Scientist: The target is a nuclear transport factor 2 family protein from Gammaproteobacteria, and the sequence shown may be one domain of it.
Target sequence: MKKILLSSLFAAAPLAFAASDNLARNKENVIAFYELAFNQHKLDEAVEKYVAEPYIQHNPGVADGGKAFIDSFGPFLKQNPQSHADIKRVIAEDDFVVVHVHSQLTPEERGEAVIDIFRLDENGKIVEHWDVAQPVPEKTVSGHAMF
Starting binder, a minibinder of 77 residues: MTAVEKFVDKLSDKEVDTLIEKIEKGFLEPARIQLSAYVRRIFPEGSEEAIEVEALLRNKAGGAQEEFYDALIKKKQ

Predicted structure:
């Protein structure tokens, strides 16, 4: 009886731990991708490490694929070397990670509030992306900042 | 003069050339981001021009980039 109880407990623990690791790993991978791409401006490295094909793009101004992402944003980041993304919140559920970001082209401009949604595969690679963006105003009706 | 024409008139020659290149290469989201940043620099927040241009930029699926492109090309002429 003691051996059977111990076996059942150990079998349950590995499954619960693996599920928890996928959420934490997915968060860590998206944060690392975002920092590498938009704060360090190393787009090729970010895509190579964290993106798998197909990379399905839902932003209407960007085509599918890691190559399209690099081709679109590579020149843009070279033109805007002070461009920075400050990650405010990260939420993971199932195979999705959502980031809430303050994006600025320079430290002095107000920038945009961005919500990005990433889907990751079973290996923790980014395979799908959606986003929305809203300009940051000087003042809000409530008096609270957008962040 | 339209709000888009007023806006484009305030851009430098280099800024115009760069935006034209992005749009012609189909880099529409980088172009939108850059245009939005220029609006915030050029027009006072809450001005009629700022409201009008920002509303056009929010139409990512429409012809908004085409309207800006036409104005940019016209300014170069």
């Amino acid at each position: 009886m003691k051996k059977i109880l111990l076996s059942s407990l150990f079998a349950a623990a590995p499954l619960a731990f693996a599920a928890s690791d996928n959420l934490a790993r997915n968060k860590e991978n998206v944060i690392a991708f975002y920092e590498l791409a938009f704060n360090q401006h190393k787009l090729d490295e970010a895509v190579e490490k964290y993106v798998a094909e197909p990379y399905i793009q839902h932003n209407p101004g960007v085509a599918d694929g890691g190559k399209a992402f690099i081709d679109s944003f590579g020149p843009f980041l070279k033109q805007n070397p002070q461009s920075h993304a400050d990650i405010k919140r990260v939420i993971a559920e199932d195979d999705f990670v959502v980031v809430h970001v303050h994006s600025q082209l320079t430290p002095e401009e107000r920038g945009e509030a961005v919500i990005d949604i990433f889907r990751l595969d079973e290996n923790g690679k980014i395979v799908e992306h959606w986003d929305v963006a809203q300009p940051v105003p000087e003042k809000t009706v409530s008096g609270h900042a957008m962040f | 003069m339209t709000a888009v024409e007023k806006f484009v008139d305030k851009l430098s020659d280099k800024e115009v050339d760069t935006l034209i290149e992005k749009i012609e290469k189909g880099f529409l989201e980088p172009a939108r981001i850059q245009l939005s940043a220029y609006v915030r620099r050029i027009f006072p927040e809450g001005s009629e021009e700022a409201i009008e241009v920002e509303a056009l930029l929010r139409n990512k699926a429409g012809g908004a980039q085409e309207e800006f492109y036409d104005a940019l090309i016209k300014k170069k002429q």
All structures and binding effects discussed here are computed predictions, not laboratory results. Step 1 pairs two mutations in the binder, G26R and R32E. G26 sits in a loop and only grazes the target's G61, while R32, on helix 3, forms a salt bridge with the target's E112. What happens?

Colleague: The pair is computed to be strongly unfavorable, so the starting design remains the current lead. The model no longer settles on a reliable placement for the binder. A likely factor is charge: E32 would face E112, acid against acid. The two mutations came together, though, so G26R may share the blame.

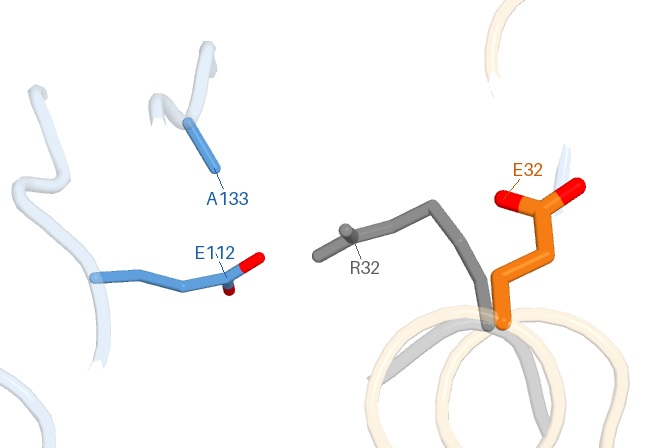
Close-up of R32E laid onto the earlier pose, with the old side chain gray, the new one orange, and target residues E112 and A133 blue. Dashes in these pictures mark polar contacts in a single prediction; the description keeps to bonds found in a majority of the models.

Scientist: Step 2 combines K10R and E45D. K10, on helix 1, has no steady contact with the target. E45, in a loop, rests against the target's P137 and E138 and hydrogen-bonds to the backbone of E138, although its charge also sits near that residue's own acid. Does shortening the acid matter?

Colleague: The modelled interaction gets stronger, and both mutations carry forward into the current lead. D45 keeps the earlier contacts and adds a salt bridge with the target's R110. That new charge pairing probably helps. R10 still touches nothing steadily, so the contacts offer no role for it, but the two were not tested apart.

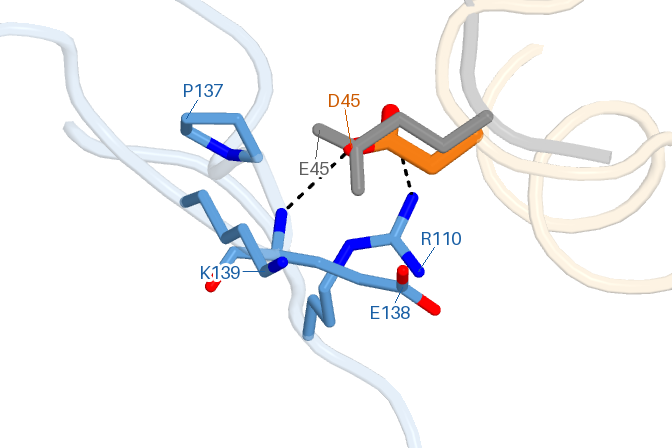
Close-up of E45D with target residues R110, P137, E138 and K139.

Scientist: Step 3 is a single mutation, A37Q. A37 is on helix 3, against the target's L105. Can a longer, polar side chain work there?

Colleague: It comes out far behind in the prediction, and the current lead stays. No dependable arrangement of the complex emerges. Glutamine is bulkier and more polar than alanine, which probably suits a spot beside a leucine poorly.

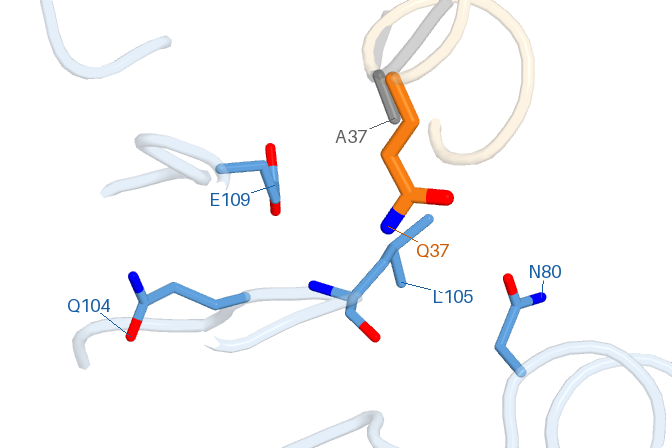
Close-up of A37Q laid onto the earlier pose, with target residues N80, Q104, L105 and E109.

Scientist: Step 4 goes one position along helix 3 from I33, with Q34H. Q34 hydrogen-bonds to the target's N80. Histidine can hydrogen-bond too, so is it a fair substitute?

Colleague: Q34H is predicted to weaken binding greatly, and the lead is unchanged. The model cannot place this variant with confidence, so no N80 contact can be claimed. Histidine's ring differs in size and shape from glutamine's flexible chain, and that may be the problem.

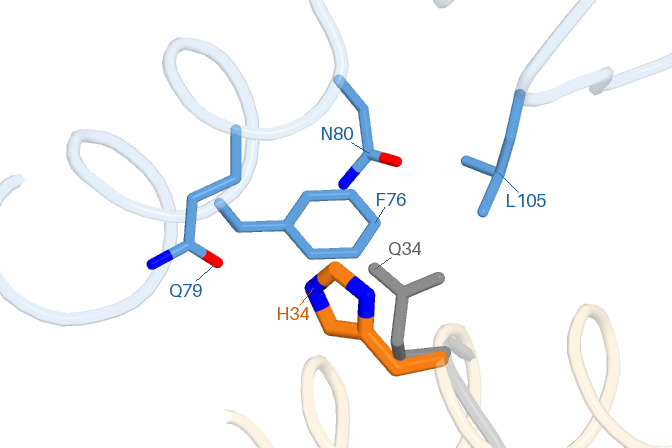
Close-up of Q34H laid onto the earlier pose, with target residues F76, Q79, N80 and L105.

Scientist: Step 5 returns to that residue with Q34S, alongside R40E. Q34 still bonds to N80. R40, also on helix 3, makes a salt bridge with the target's E109 and lies against R110 and G111.

Colleague: This double mutant is predicted to bind much more weakly than the current lead, which stays in place. Again the binding arrangement becomes uncertain. E40 would set an acid near E109 where a base had been, a plausible source of trouble. Serine is also much shorter than glutamine, and the pair doesn't tell us which change costs more.

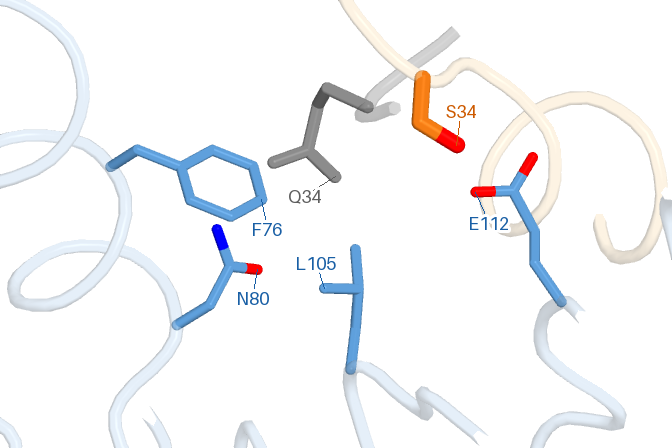
Close-up of Q34S laid onto the earlier pose, with target residues F76, N80, L105 and E112.

Scientist: Step 6 is S36N. S36 is on helix 3 and makes only slight contact with the target's E112. Is there room for a somewhat larger polar residue?

Colleague: The prediction turns sharply unfavorable, and S36 stays in the lead. The complex loses its well-defined pose. S36 had so little contact to lose that the contacts don't explain the size of the drop.

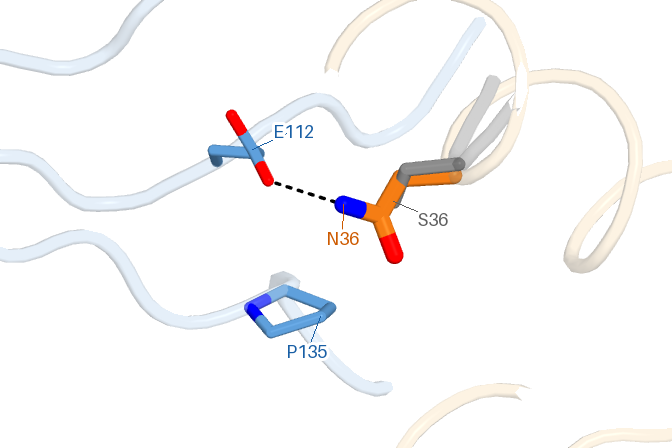
Close-up of S36N with target residues E112 and P135.

Scientist: Step 7 joins E29F and K60L. E29, at the start of helix 3, touches the target's N59, G61, V62 and F73, and its backbone hydrogen-bonds with that of G61, though its acid lies near D131. K60, on helix 4, rests on the target's P60.

Colleague: Together they are computed to be highly unfavorable, so neither is kept. The model gives no trustworthy interface to inspect. Phenylalanine is large and lacks glutamate's charge, so it may fit this crowded spot badly, but the result belongs to the pair.

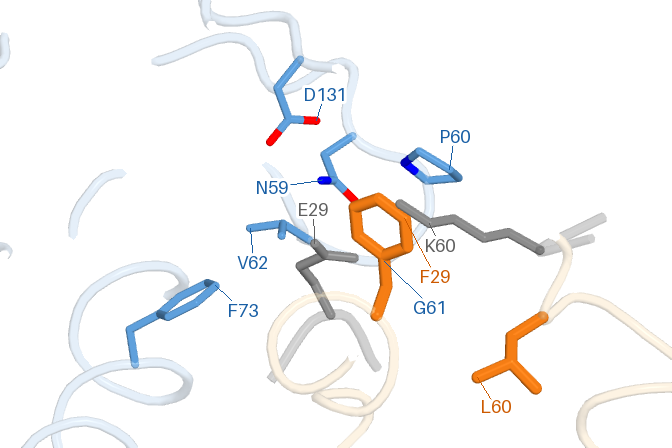
Close-up of E29F and K60L laid onto the earlier pose, with target residues N59, P60, G61, V62, F73 and D131.

Scientist: Step 8 tries F27K with E54L. F27, in the loop before helix 3, covers the target's D71 and S72. E54, on helix 4, touches the target's P135. Could a lysine near D71 pay off?

Colleague: Not in the prediction: the pair falls far behind the current lead, which keeps F27 and E54. No consistent docking is found, so a K27–D71 attraction can't be confirmed. Losing the broad aromatic surface of F27 may outweigh any gain in charge, though E54L could contribute.

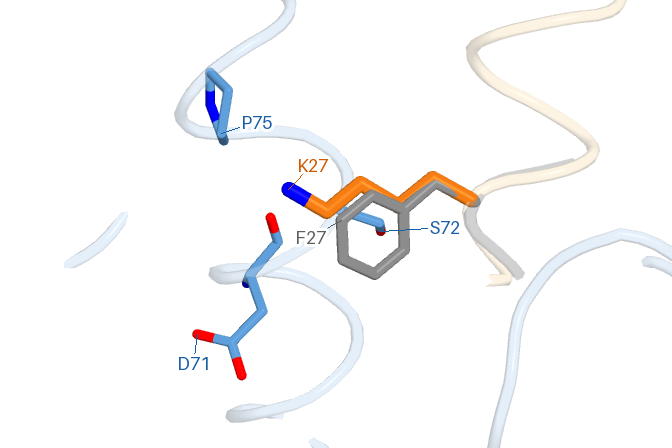
Close-up of F27K laid onto the earlier pose, with target residues D71, S72 and P75.

Scientist: Step 9 tests D45K alone. In the current lead, D45 pairs with the target's R110, hydrogen-bonds to the backbone of E138 and touches P137. Its charge is still close to E138, so might a lysine do better?

Colleague: Reversing the charge is predicted to weaken binding severely, and D45 stays. The modelled pose breaks down. Lysine cannot form a salt bridge with R110 and would tend to repel it, which probably matters more than any attraction to E138.

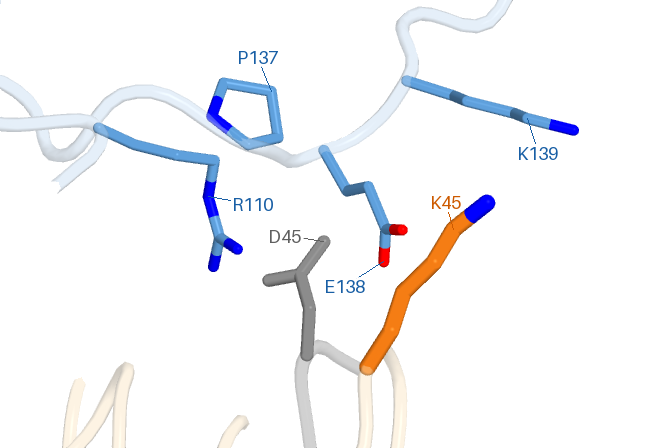
Close-up of D45K with target residues R110, P137, E138 and K139.

Scientist: Step 10 is K22Y. K22, on helix 2, hydrogen-bonds to the target's Q79. What does an aromatic ring do instead?

Colleague: Y22 is predicted to bind more tightly, and it joins the current lead. The Q79 bond is gone, and the tyrosine now lies against the target's F76. Contact between two aromatic side chains probably more than repays the lost polar one.

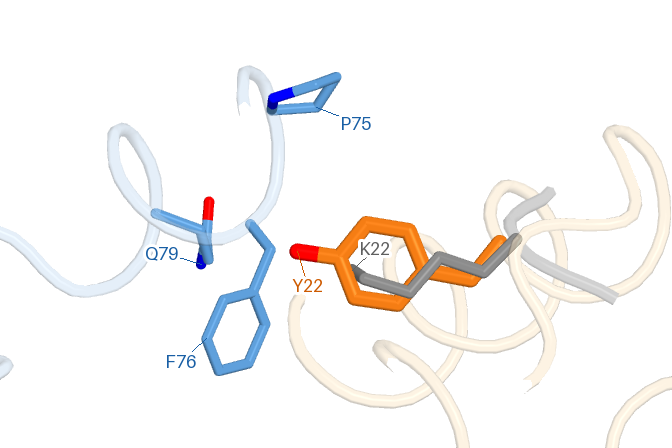
Close-up of K22Y with target residues P75, F76 and Q79.

Scientist: Step 11 pairs E29T and R32K. E29 has the contacts described earlier, including the backbone bond with G61 and the nearby D131. R32 holds its salt bridge with E112. Threonine removes an acid near an acid, and lysine keeps the positive charge.

Colleague: Even so, the modelled interaction gets much weaker, and both original residues stay. T29 still touches N59, G61, V62 and F73, and its side chain hydrogen-bonds to N59 and to the backbone of G61. K32, however, has no steady contact. The lost E112 salt bridge is the clearer deficit, though the pair doesn't isolate it.

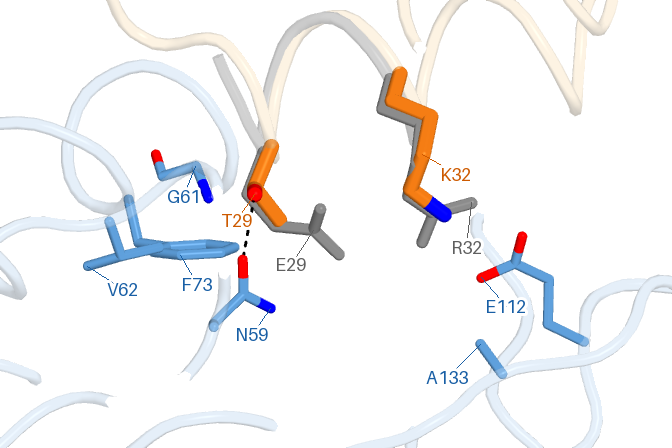
Close-up of E29T and R32K with target residues N59, G61, V62, F73, E112 and A133.

Scientist: Step 12 combines S36Y and D45I. S36 only brushes the target's E112 and P135, while D45 has its R110 salt bridge and its bond to the backbone of E138. Prolines lie nearby, so could a greasy residue at 45 use them?

Colleague: I45 does reach P135 and P137, yet the double mutant is computed to be far less favorable than the current lead, which holds. The salt bridge and the hydrogen bond both vanish, and R40 loses its contact with R110. Y36 gains little, touching E112 only lightly. Isoleucine's inability to pair with R110 is a likely cost, with S36Y's share unknown.

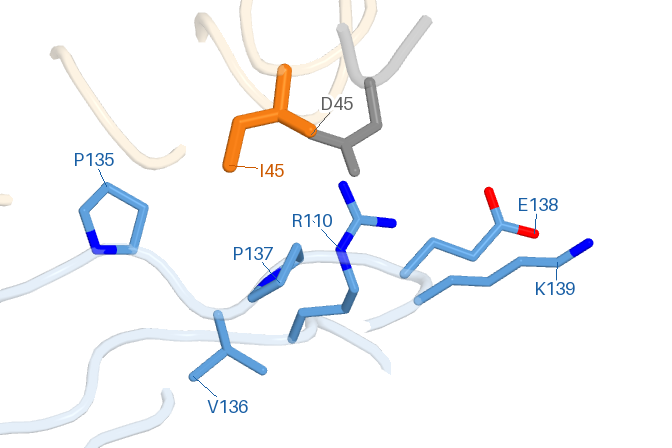
Close-up of D45I with target residues R110, P135, V136, P137, E138 and K139.

Scientist: Step 13 is T18I with K60L. T18, on helix 2, touches the target's Q79, and K60 still rests on P60. K60L has been tried before, alongside E29F.

Colleague: This time the pair comes out ahead in the prediction, and both mutations enter the current lead. I18 still touches Q79, while L60 makes no steady contact. Elsewhere, the binder's L28 gains a backbone-to-backbone hydrogen bond with G61. The contacts don't show clearly why the pair helps, or which member matters.

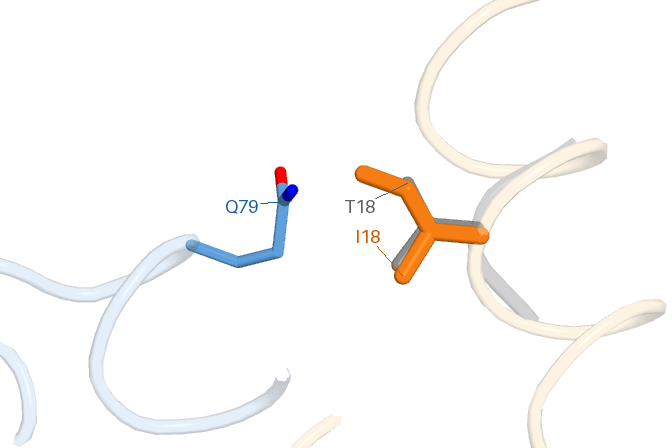
Close-up of T18I with target residue Q79.

Scientist: Step 14 changes two neighbors on helix 3, I33V and Q34N. I33 fits against the target's F73, F76 and L105. Q34 touches F76 and hydrogen-bonds to N80. Both replacements are slightly shorter versions of the originals.

Colleague: Small as they look, they are predicted to weaken binding drastically, and the lead doesn't change. The model loses its confident placement. Asparagine keeps the amide but on a shorter chain, so it may not reach as glutamine does. This step alone can't separate it from I33V.

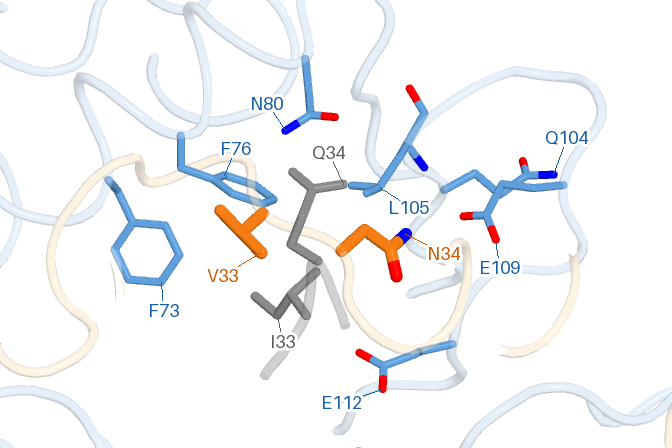
Close-up of I33V and Q34N laid onto the earlier pose, with target residues F73, F76, N80, Q104, L105, E109 and E112.

Scientist: Step 15 supplies that test: I33V by itself, with Q34 intact.

Colleague: The prediction barely moves, so I33V is roughly neutral and I33 is retained. V33 keeps its contact with F76 but no longer touches F73 or L105. Valine is still greasy, which may be why it is tolerated. The heavy loss in the previous step therefore seems to need Q34N, alone or in combination.

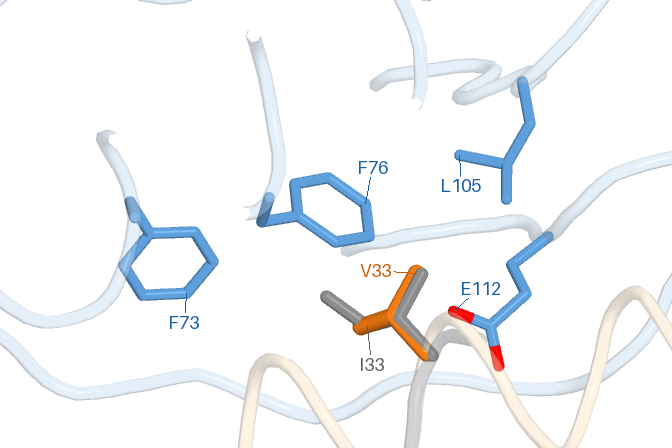
Close-up of I33V with target residues F73, F76, L105 and E112.

Scientist: Step 16 puts leucine at two polar positions, Q34L and D45L. Q34 has F76 and N80; D45 has R110 and E138.

Colleague: The double mutant is predicted to bind more weakly, and the current lead stands. L34 touches F76 and L105 but gives up the N80 hydrogen bond. L45 touches P137 and loses the R110 salt bridge. Y22 gains a hydrogen bond to the backbone of F76 and S36 gains one to E112, while L28 loses its backbone bond with G61 and I33 its L105 contact. Greasy contact probably doesn't replace the lost polar pairings, though the two costs can't be divided.

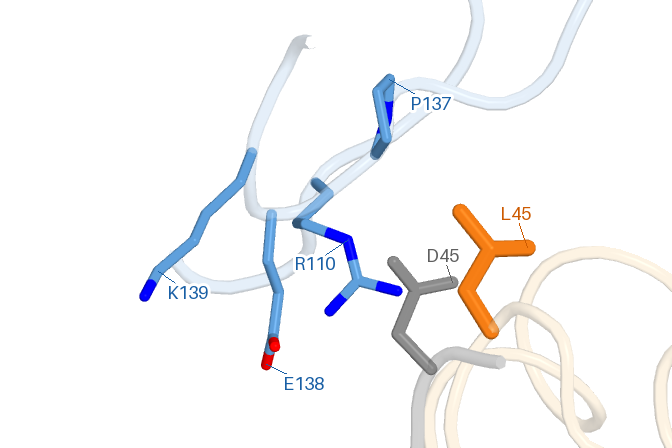
Close-up of D45L with target residues R110, P137, E138 and K139.

Scientist: Step 17 brings Q34N back, now with P30E. P30, near the start of helix 3, sits against the target's S72, F73 and F76.

Colleague: The pair is computed to be markedly unfavorable, and neither mutation is adopted. No reliable pose survives. A charged glutamate is a poor match for two phenylalanines, and Q34N has now appeared in two failing pairs, so either could contribute.

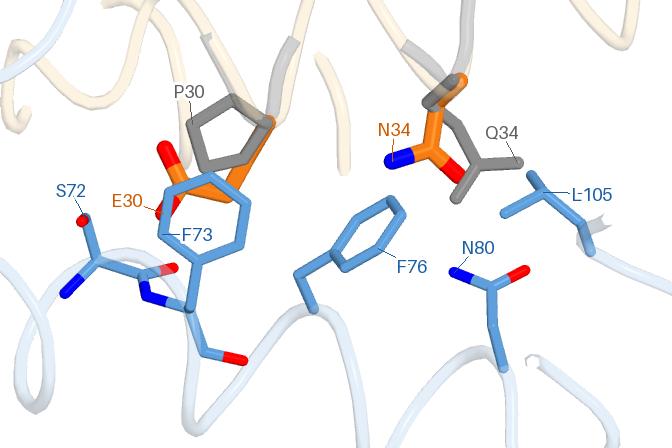
Close-up of P30E and Q34N laid onto the earlier pose, with target residues S72, F73, F76, N80 and L105.

Scientist: Which design is the overall best, then?

Colleague: The lead from step 13, which carries K10R, T18I, K22Y, E45D and K60L. It is predicted to bind far more tightly than the starting design.
Final binder: MTAVEKFVDRLSDKEVDILIEYIEKGFLEPARIQLSAYVRRIFPDGSEEAIEVEALLRNLAGGAQEEFYDALIKKKQ

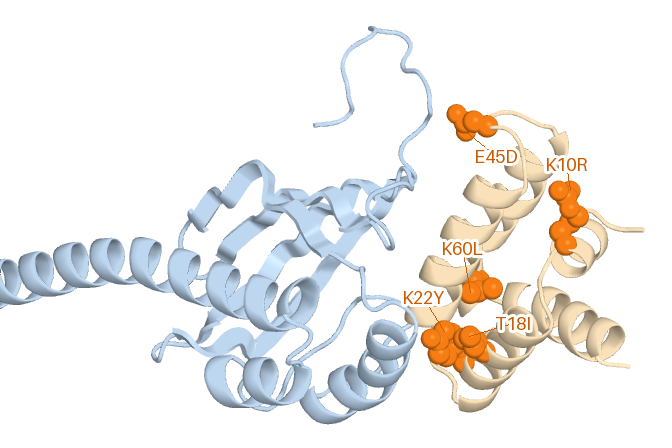
The whole final complex, target pale blue and binder pale orange, with side chains that differ from the start as orange spheres.

Scientist: What does this target want from a binder?

Colleague: The predictions favor helix 3 as the core of the interface, supported by helix 2 and the nearby loops. Toward the target's F73, F76 and L105, they favor greasy residues at P30 and I33, with valine also tolerated at 33, and a small one at A37. Y22 adds an aromatic partner for F76.

Position 34 favors glutamine, which combines contact with F76 and a bond to N80. Histidine fails there alone, and serine, asparagine and leucine all fail in pairs. Position 45 favors a short acid that can pair with R110. Lysine alone is strongly unfavorable, and isoleucine and leucine lose in pairs despite touching prolines.

Arginines at 32 and 40 suit the target's acidic E112 and E109. Acids there look risky, and even lysine at 32 loses the contact, although those tests were all paired. Keeping F27 over D71 and S72, and E29 beside G61, is also favored, again from paired tests. S36 is best left small, since asparagine alone does badly for reasons the contacts don't reveal. K60 seems dispensable, at least when T18I is present.

So the predictions favor matching charge to charge and greasy to greasy, and advise against trading a specific polar pairing for general greasy contact.